# Side-chain swaps in a nanobody against ribosomal protein bS16

Our target is the bacterial small ribosomal subunit protein bS16.

Target sequence: MLKLRLTRLGRKKQPVYRIVAMEALGKRDGKAVAYLGTFNPLFAENQVKVNEEEVLKFLSNGAQPTQTVKSLLVKTGTWAKFEESKRK

Starting nanobody, numbered sequentially along the chain: QVQLQESGGGLVQAGGSLRLSCAASGRTSSIAAMGWFRQAPGKEREFVATVSWSGGRTVYADFVKGRFTLSRDNAKNMVYLQMNSLKPEDTAVYYCGAYVEIRYGSYYELLIYWGQGTQVTVSS

Backbone model:
């Protein structure tokens, strides 16, 4: 079961994160199977960058975002596209 | 588990100043960053300024350019936004936000908490 989660990119004083797909059962030692974007709360613009096509692919295959990642995908409009794709 | 309370909003004439405050309470030891966002009617919430909690690094939106100053008081779990040279375009509800990390070994959950917002109105 894949989840969409954040990993930390920045040093201790730099809260910069990567959005990844990873296996839920390997939560402590999990390996990312895909890198899907970045989130930097210290950016003035474009705090969230996502590879929307890859994100939609993982979502359609049943990957579950954490609450944090879902909120980021709502901000980018990617979640709305996923919800629309389910109506077909 | 983090609560945020904004204060300091109000009505001010163009060119005036206001100082916004945000108090964090609850499990504040895991705060990674705090900042301010704003939302005018009919618009999306937009970034204003943030500060990293441990390093003190601040970032401002381009429209701020020298008019607003973000500061923090870690002992009181407070951030402040000093807003000078206010323009009618700055009229919005200002929201305090806090990013809280929960660490699970090599990955993180990052929760964001919002205050109820404080209204800033700048008359011409």
């Amino acid at each position: 079961m894949l989840k969409l989660r954040l990993t930390r990119l920045g040093r201790k004083k730099q809260p910069v994160y990567r959005i990844v797909a990873m296996e839920a059962l390997g939560k402590r030692d999990g390996k990312a199977v895909a890198y899907l974007g970045t989130f930097n709360p210290l950016f003035a613009e474009n705090q969230v960058k996502v590879n929307e096509e890859e994100v939609l692919k993982f979502l359609s295959n049943g990957a579950q975002p954490t609450q944090t990642v879902k909120s980021l995908l709502v901000k980018t409009g990617t979640w709305a596209k996923f919800e629309e794709s389910k109506r077909k | 588990q983090v609560q945020l309370q904004e204060s300091g909003g109000g009505l001010v004439q163009a060119g005036g100043s206001l100082r916004l405050s945000c108090a964090a309470s609850g499990r504040t030891s895991s705060i990674a960053a705090m900042g301010w966002f704003r939302q005018a009617p009919g618009k999306e919430r937009e970034f204003v300024a943030t500060v990293s909690w441990s390093g003190g690094r601040t970032v401002y939106a381009d429209f701020v350019k020298g008019r607003f100053t973000l500061s923090r008081d870690n002992a009181k779990n407070m951030v402040y936004l000093q807003m000078n040279s206010l323009k009618p375009e700055d009229t919005a509800v200002y929201y305090c936000g806090a990013y809280v990390e929960i660490r699970y070994g090599s990955y993180y959950e990052l929760l964001i908490y919002w205050g109820q917002g404080t209204q800033v109105t700048v008359s011409s």

Every structure and effect we discuss comes from computation, with none measured by experiment.

## 1. V51P and L110I

We begin with V51P in CDR2 and L110I in CDR3, and the pair is predicted to be harmless, with no real gain. The binder's Pro51 only grazes target Leu42, as valine did. Its Ile110 keeps leucine's contacts with target Tyr17, Phe39 and Thr68 and rests more fully against that threonine. The pose shifts, trading some contacts for others, and the parent sequence stays as it is.

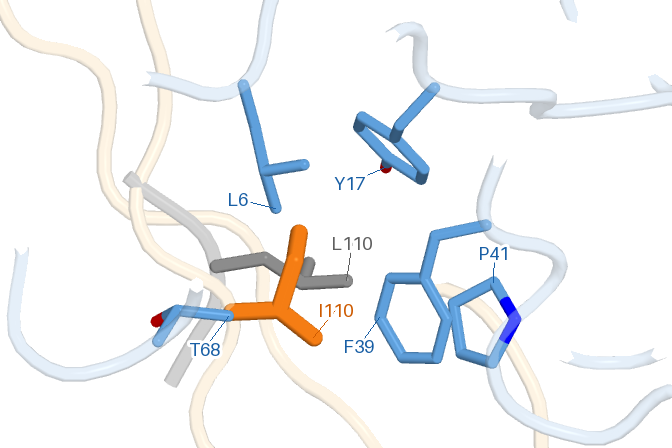
L110I with target Leu6, Tyr17, Phe39, Pro41 and Thr68; close-ups show the old side chain in gray, the new in orange and target residues in blue. The close-ups each come from a single predicted structure, whose polar contacts are dashed; some don't hold up in repeat predictions, and the text doesn't count them.

## 2. E101L

With E101L in CDR3, the nanobody is expected to be a weaker binder. Its Glu101 forms a salt bridge with target Arg8 and a hydrogen bond to target Tyr17. Leucine can make neither, and its bulk may suit this polar spot badly. The variant has no reliable modelled pose, so that remains a guess. We keep glutamate.

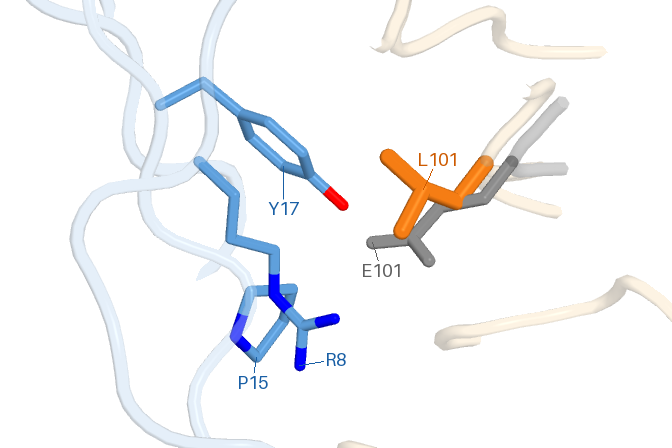
E101L laid onto the parent's pose, with target Arg8, Pro15 and Tyr17.

## 3. A33I and S54W

Next come A33I in CDR1 and S54W in CDR2, which together are predicted to improve binding. The small original side chains hardly reach the target. Now the binder's Ile33 sits against target Pro15 and Pro41, while its Trp54 lies along target Lys12 and Lys13.

Proline rings and lysine stems both offer nonpolar surface, and covering it plausibly outweighs the contacts that binder Tyr99 and Tyr108 give up. We cannot divide the credit between the swaps. Both enter the parent sequence.

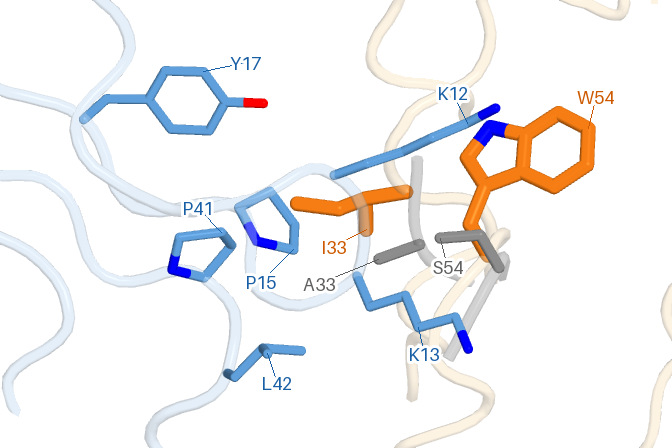
S54W and A33I with target Lys12, Lys13, Pro15, Tyr17, Pro41 and Leu42.

## 4. L111V

L111V, in CDR3, leaves predicted binding about where it was. The binder's leucine only brushes target Gln67 and Thr68, and valine brushes just the latter. There is apparently little to lose by shortening this side chain. The parent sequence is unchanged.

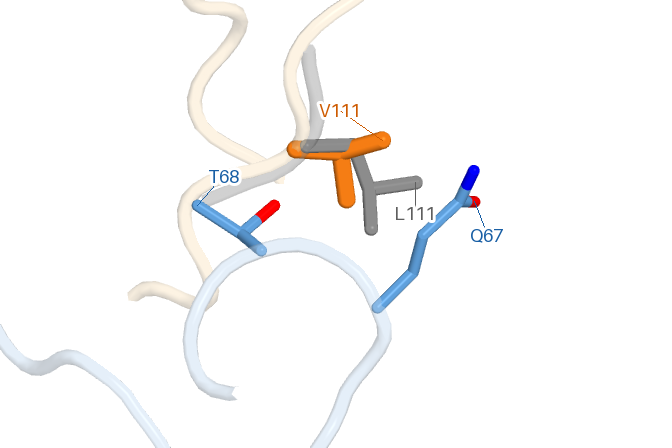
L111V with target Gln67 and Thr68.

## 5. Y108W

Nearby in CDR3, Y108W makes neither a better nor a poorer predicted binder. Where the binder's tyrosine skims target Leu6, Thr7 and Arg8, the larger tryptophan settles against target Arg8 and Tyr17. Notice that added contact need not bring a predicted gain. Tyrosine stays.

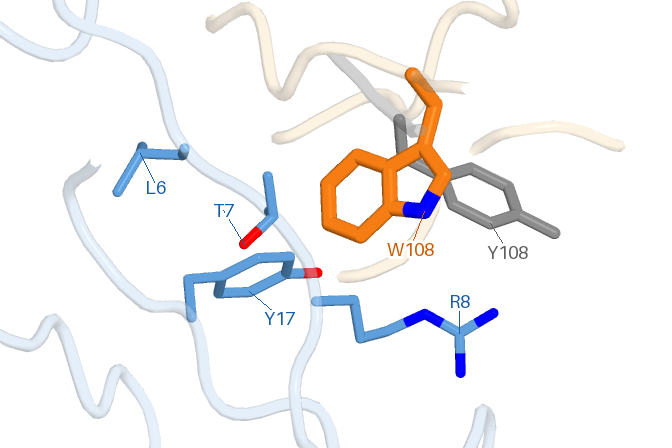
Y108W with target Leu6, Thr7, Arg8 and Tyr17.

## 6. S106E and L111E

This step puts two glutamates into CDR3, S106E and L111E, and is predicted to be harmless. The binder's Ser106 has only a glancing contact with target Asp29, and Glu106 finds no lasting partner. Its Glu111 stays on the fringe of target Thr68, while its Tyr108 gains a hydrogen bond to target Arg8. The new charges probably remain in water, where they cost little. Neither is carried forward.

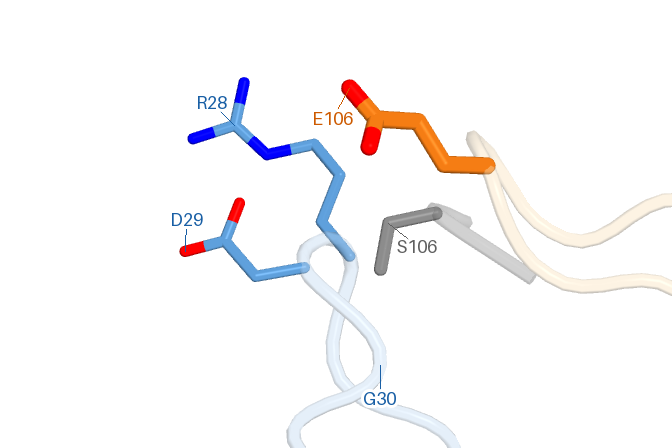
S106E with target Arg28, Asp29 and Gly30.

## 7. A32D

A32D, in CDR1, is predicted to impair binding. The binder's alanine lies at the edge of target Pro15 and Tyr17. Aspartate instead leans on target Tyr35 and hydrogen-bonds to it, but with the nanobody in a different pose. Perhaps the original arrangement has no good place for a charge here. We stay with alanine.

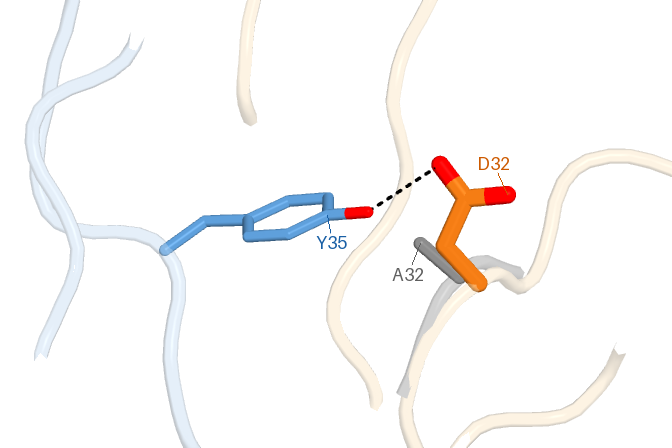
A32D, with the old binder laid onto the new pose and target Tyr35 drawn.

## 8. Y99R

Back in CDR3, Y99R gives a far poorer predicted binder. The binder's Tyr99 rests against target Phe39 and Thr68. Arginine replaces that ring with a flexible, charged chain, presumably a poor partner for phenylalanine at this spot. No trustworthy pose emerges to check the idea, and the swap is dropped.

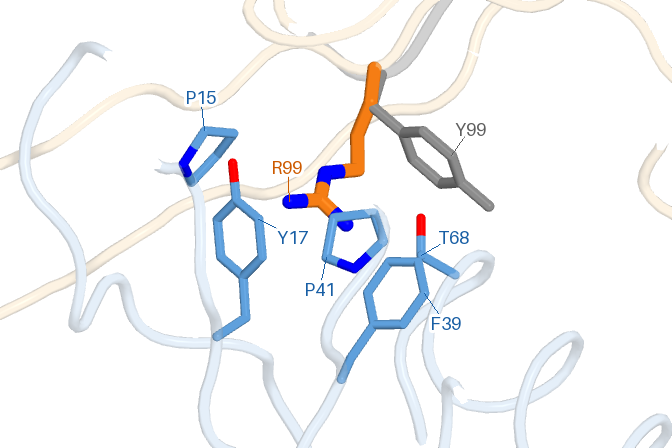
Y99R laid onto the parent's pose, with target Pro15, Tyr17, Phe39, Pro41 and Thr68.

## 9. E101T

We return to CDR3 position 101 with E101T, and the nanobody is expected to be a stronger binder. Yet the salt bridge to target Arg8 and the hydrogen bond to target Tyr17 disappear, and threonine makes no steady contact of its own.

The gains are elsewhere. Binder Tyr104 now meets target Met22 and hydrogen-bonds to the backbone of target Leu25, although binder Leu110 loses its backbone hydrogen bond to target Thr68. A small polar residue may let CDR3 settle in a way that leucine, on the earlier parent, did not. So the missing salt bridge alone is unlikely to explain step 2. Thr101 joins the parent sequence.

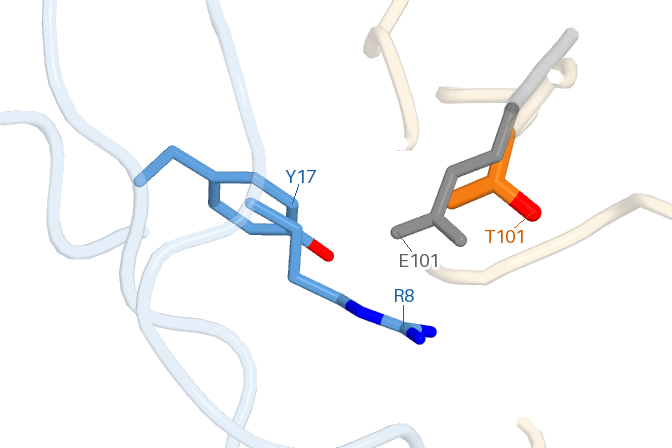
E101T with target Arg8 and Tyr17.

## 10. S52I and W54F

Two CDR2 swaps, S52I and W54F, are together predicted to bind much worse. Locally, things look fine. The binder's Ile52 keeps serine's contact with target Leu42 and adds Pro15, and its Phe54 meets target Lys12 and Lys13 where tryptophan, in this parent, meets only Lys12.

But look at CDR3. Binder Tyr104 loses target Met22 and its hydrogen bond to Arg5, and binder Tyr108 loses its backbone pairing with target Arg8. These losses may outweigh both the local gains and Leu110's restored bond to target Thr68. Either swap could be responsible, and we keep neither.

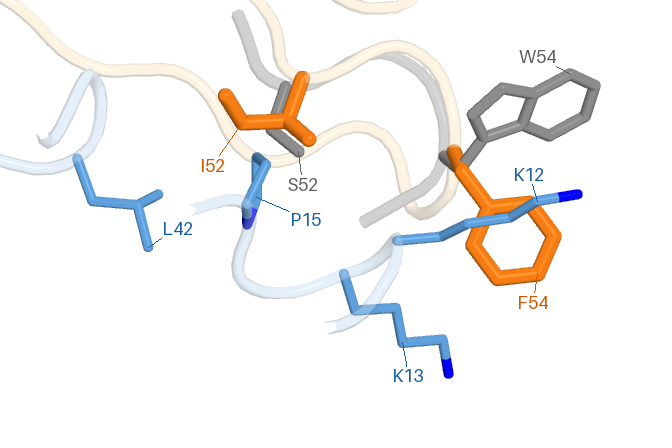
S52I and W54F with target Lys12, Lys13, Pro15 and Leu42.

## 11. L110F

L110F, in CDR3, is predicted to be very harmful. The binder's Leu110 nestles among target Leu6, Tyr17 and Phe39, all on strands, and its backbone pairs with that of Leu6. The phenylalanine variant cannot be placed with confidence. Since isoleucine was tolerated in the paired swap of step 1, a rigid ring may simply be too large here. Leucine remains.

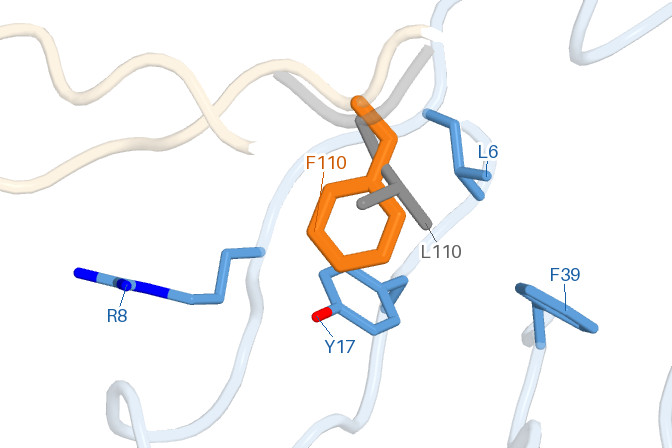
L110F laid onto the parent's pose, with target Leu6, Arg8, Tyr17 and Phe39.

## 12. Y104I and G105S

Changing the CDR3 neighbors with Y104I and G105S yields a poorer predicted binder. The binder's Tyr104 lies against target Arg5, Met22 and Leu25, hydrogen-bonding to Arg5 and the Leu25 backbone. Isoleucine, with neither ring nor hydroxyl, holds on to none of this. Binder Ser105 does hydrogen-bond to target Asp29, which glycine only grazed. Losing the tyrosine is the likelier cause, though the swaps are not tested apart. The parent sequence stands.

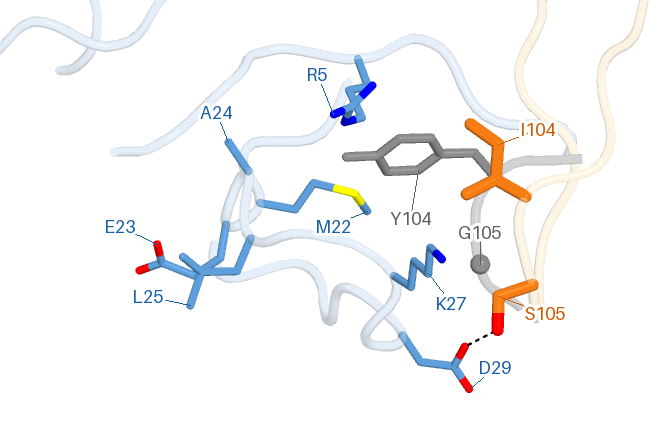
Y104I and G105S with target Arg5, Met22, Glu23, Ala24, Leu25, Lys27 and Asp29.

## 13. Y99Q and Y107F

With Y99Q and Y107F, both in CDR3, we expect a much weaker binder. In the parent, binder Tyr99 contacts target Phe39, and binder Tyr107 contacts target Thr7 and Met22. The variant has no dependable pose. Removing the ring at 99 would echo step 8, but the hydroxyl lost at 107 could matter too. Both tyrosines stay.

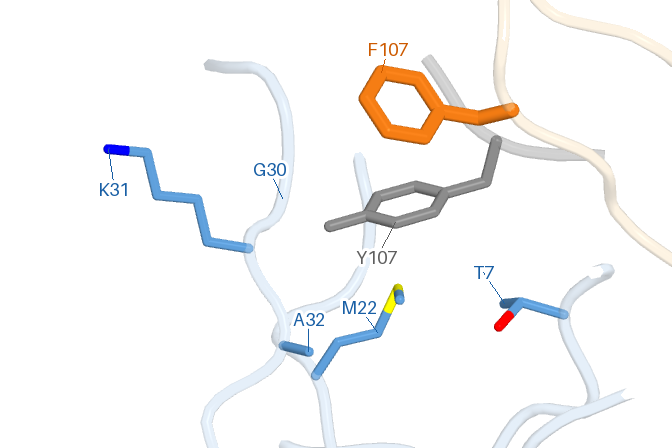
Y107F laid onto the parent's pose, with target Thr7, Met22, Gly30, Lys31 and Ala32.

## 14. V59I

V59I adds a single carbon in CDR2 and is predicted to impair binding severely. The binder's valine sits against Leu42 and Ala44 in a target loop. Isoleucine keeps Leu42 but exchanges Ala44 for Phe43. That hints at a tight fit, although so modest a change in contacts does not explain so large an effect. We keep valine.

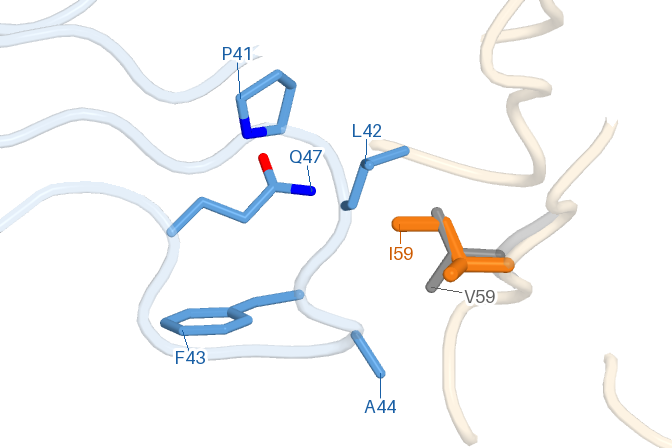
V59I with target Pro41, Leu42, Phe43, Ala44 and Gln47.

## 15. W54E

The CDR2 swap W54E is predicted to be harmful. You might expect glutamate to pair with target Lys12 or Lys13, but it makes no stable contact, and tryptophan's packing against Lys12 is gone. These loop lysines seem to be more useful as a surface to cover than as charges to match. Trp54 stays in the parent sequence.

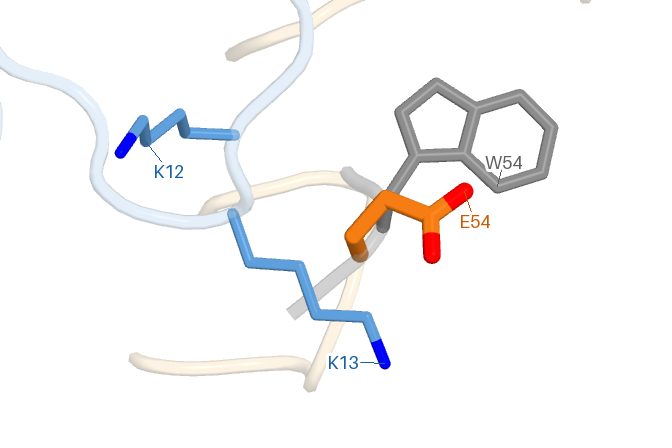
W54E with target Lys12 and Lys13.

## 16. T50N

With T50N in CDR2, the nanobody is predicted to bind better. In this parent, the binder's Thr50 only just reaches target Pro41. Asparagine hydrogen-bonds to that proline's backbone, as threonine did in the starting design, and binder Val59 picks up target Phe43. The amide's longer reach probably restores the link and helps seat CDR2 against the loop. We carry Asn50 forward.

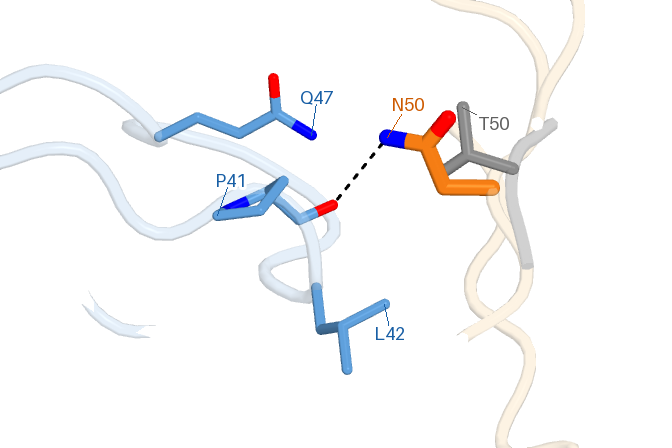
T50N with target Pro41, Leu42 and Gln47.

## 17. V59Y

V59Y, also in CDR2, produces a far poorer predicted binder. The binder's valine contacts target Leu42, Phe43 and Ala44, but tyrosine retains only Leu42. The pose shifts: binder Ile33 and Asn50 gain some packing, while binder Phe47 leaves target Gln47 and binder Tyr104 leaves target Arg5. Both larger residues tried at 59 lose target Ala44, which suggests that valine is about as much as this spot holds. The swap is not kept.

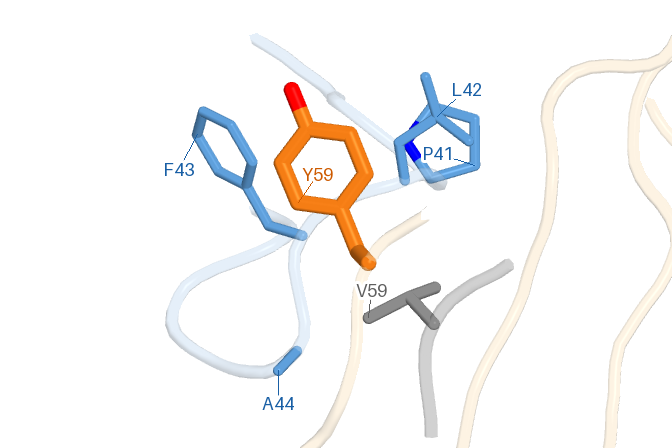
V59Y with target Pro41, Leu42, Phe43 and Ala44.

## The resulting design

The best design comes from step 16 and carries A33I, T50N, S54W and E101T. Its interface is modelled with confidence, and it is expected to be a much stronger binder than the starting nanobody.

Final sequence: QVQLQESGGGLVQAGGSLRLSCAASGRTSSIAIMGWFRQAPGKEREFVANVSWWGGRTVYADFVKGRFTLSRDNAKNMVYLQMNSLKPEDTAVYYCGAYVTIRYGSYYELLIYWGQGTQVTVSS

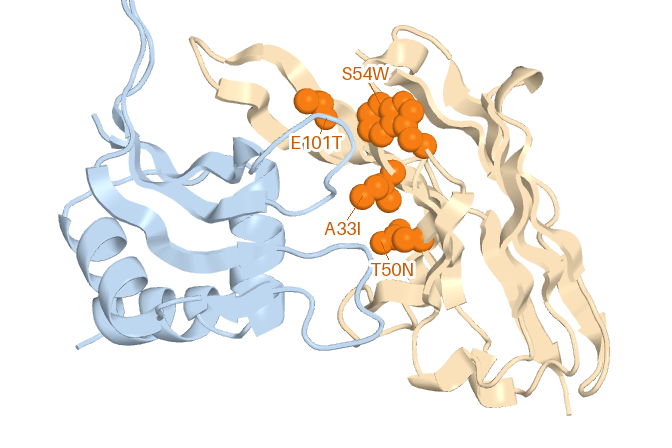
The whole final complex, with the target in pale blue, the binder in pale orange and the side chains that differ from the start as orange spheres.

## What this target wants from a binder

Along the target's strands, the predictions favor a CDR3 that combines backbone pairing with well-sized side chains. Binder Tyr108 and Leu110 pair with the backbones of target Arg8 and Leu6. Position 110 suits an aliphatic residue against target Tyr17 and Phe39, and position 99 an aromatic ring against Phe39. Tyrosines at 104 and 107 cover target Met22, with Tyr104 also reaching target Arg5 and Leu25, and binder Glu109 forms a salt bridge with Arg5. At 101, small, polar threonine is preferred.

At the target's loops, the predictions favor a compact valine at binder position 59 against Leu42 through Ala44, and an asparagine at 50 to bond with the Pro41 backbone. They also favor the pairing of Ile33, on target Pro41, with Trp54, across target Lys12 and Lys13.

They argue against enlarging binder residue 59, a phenyl ring at 110, leucine at 101, and charges at 32, 54 or 99. The paired swaps add caution about changing 52 with 54, or losing the tyrosine at 104. Binder positions 106, 108 and 111 tolerate the swaps tried, with no predicted gain.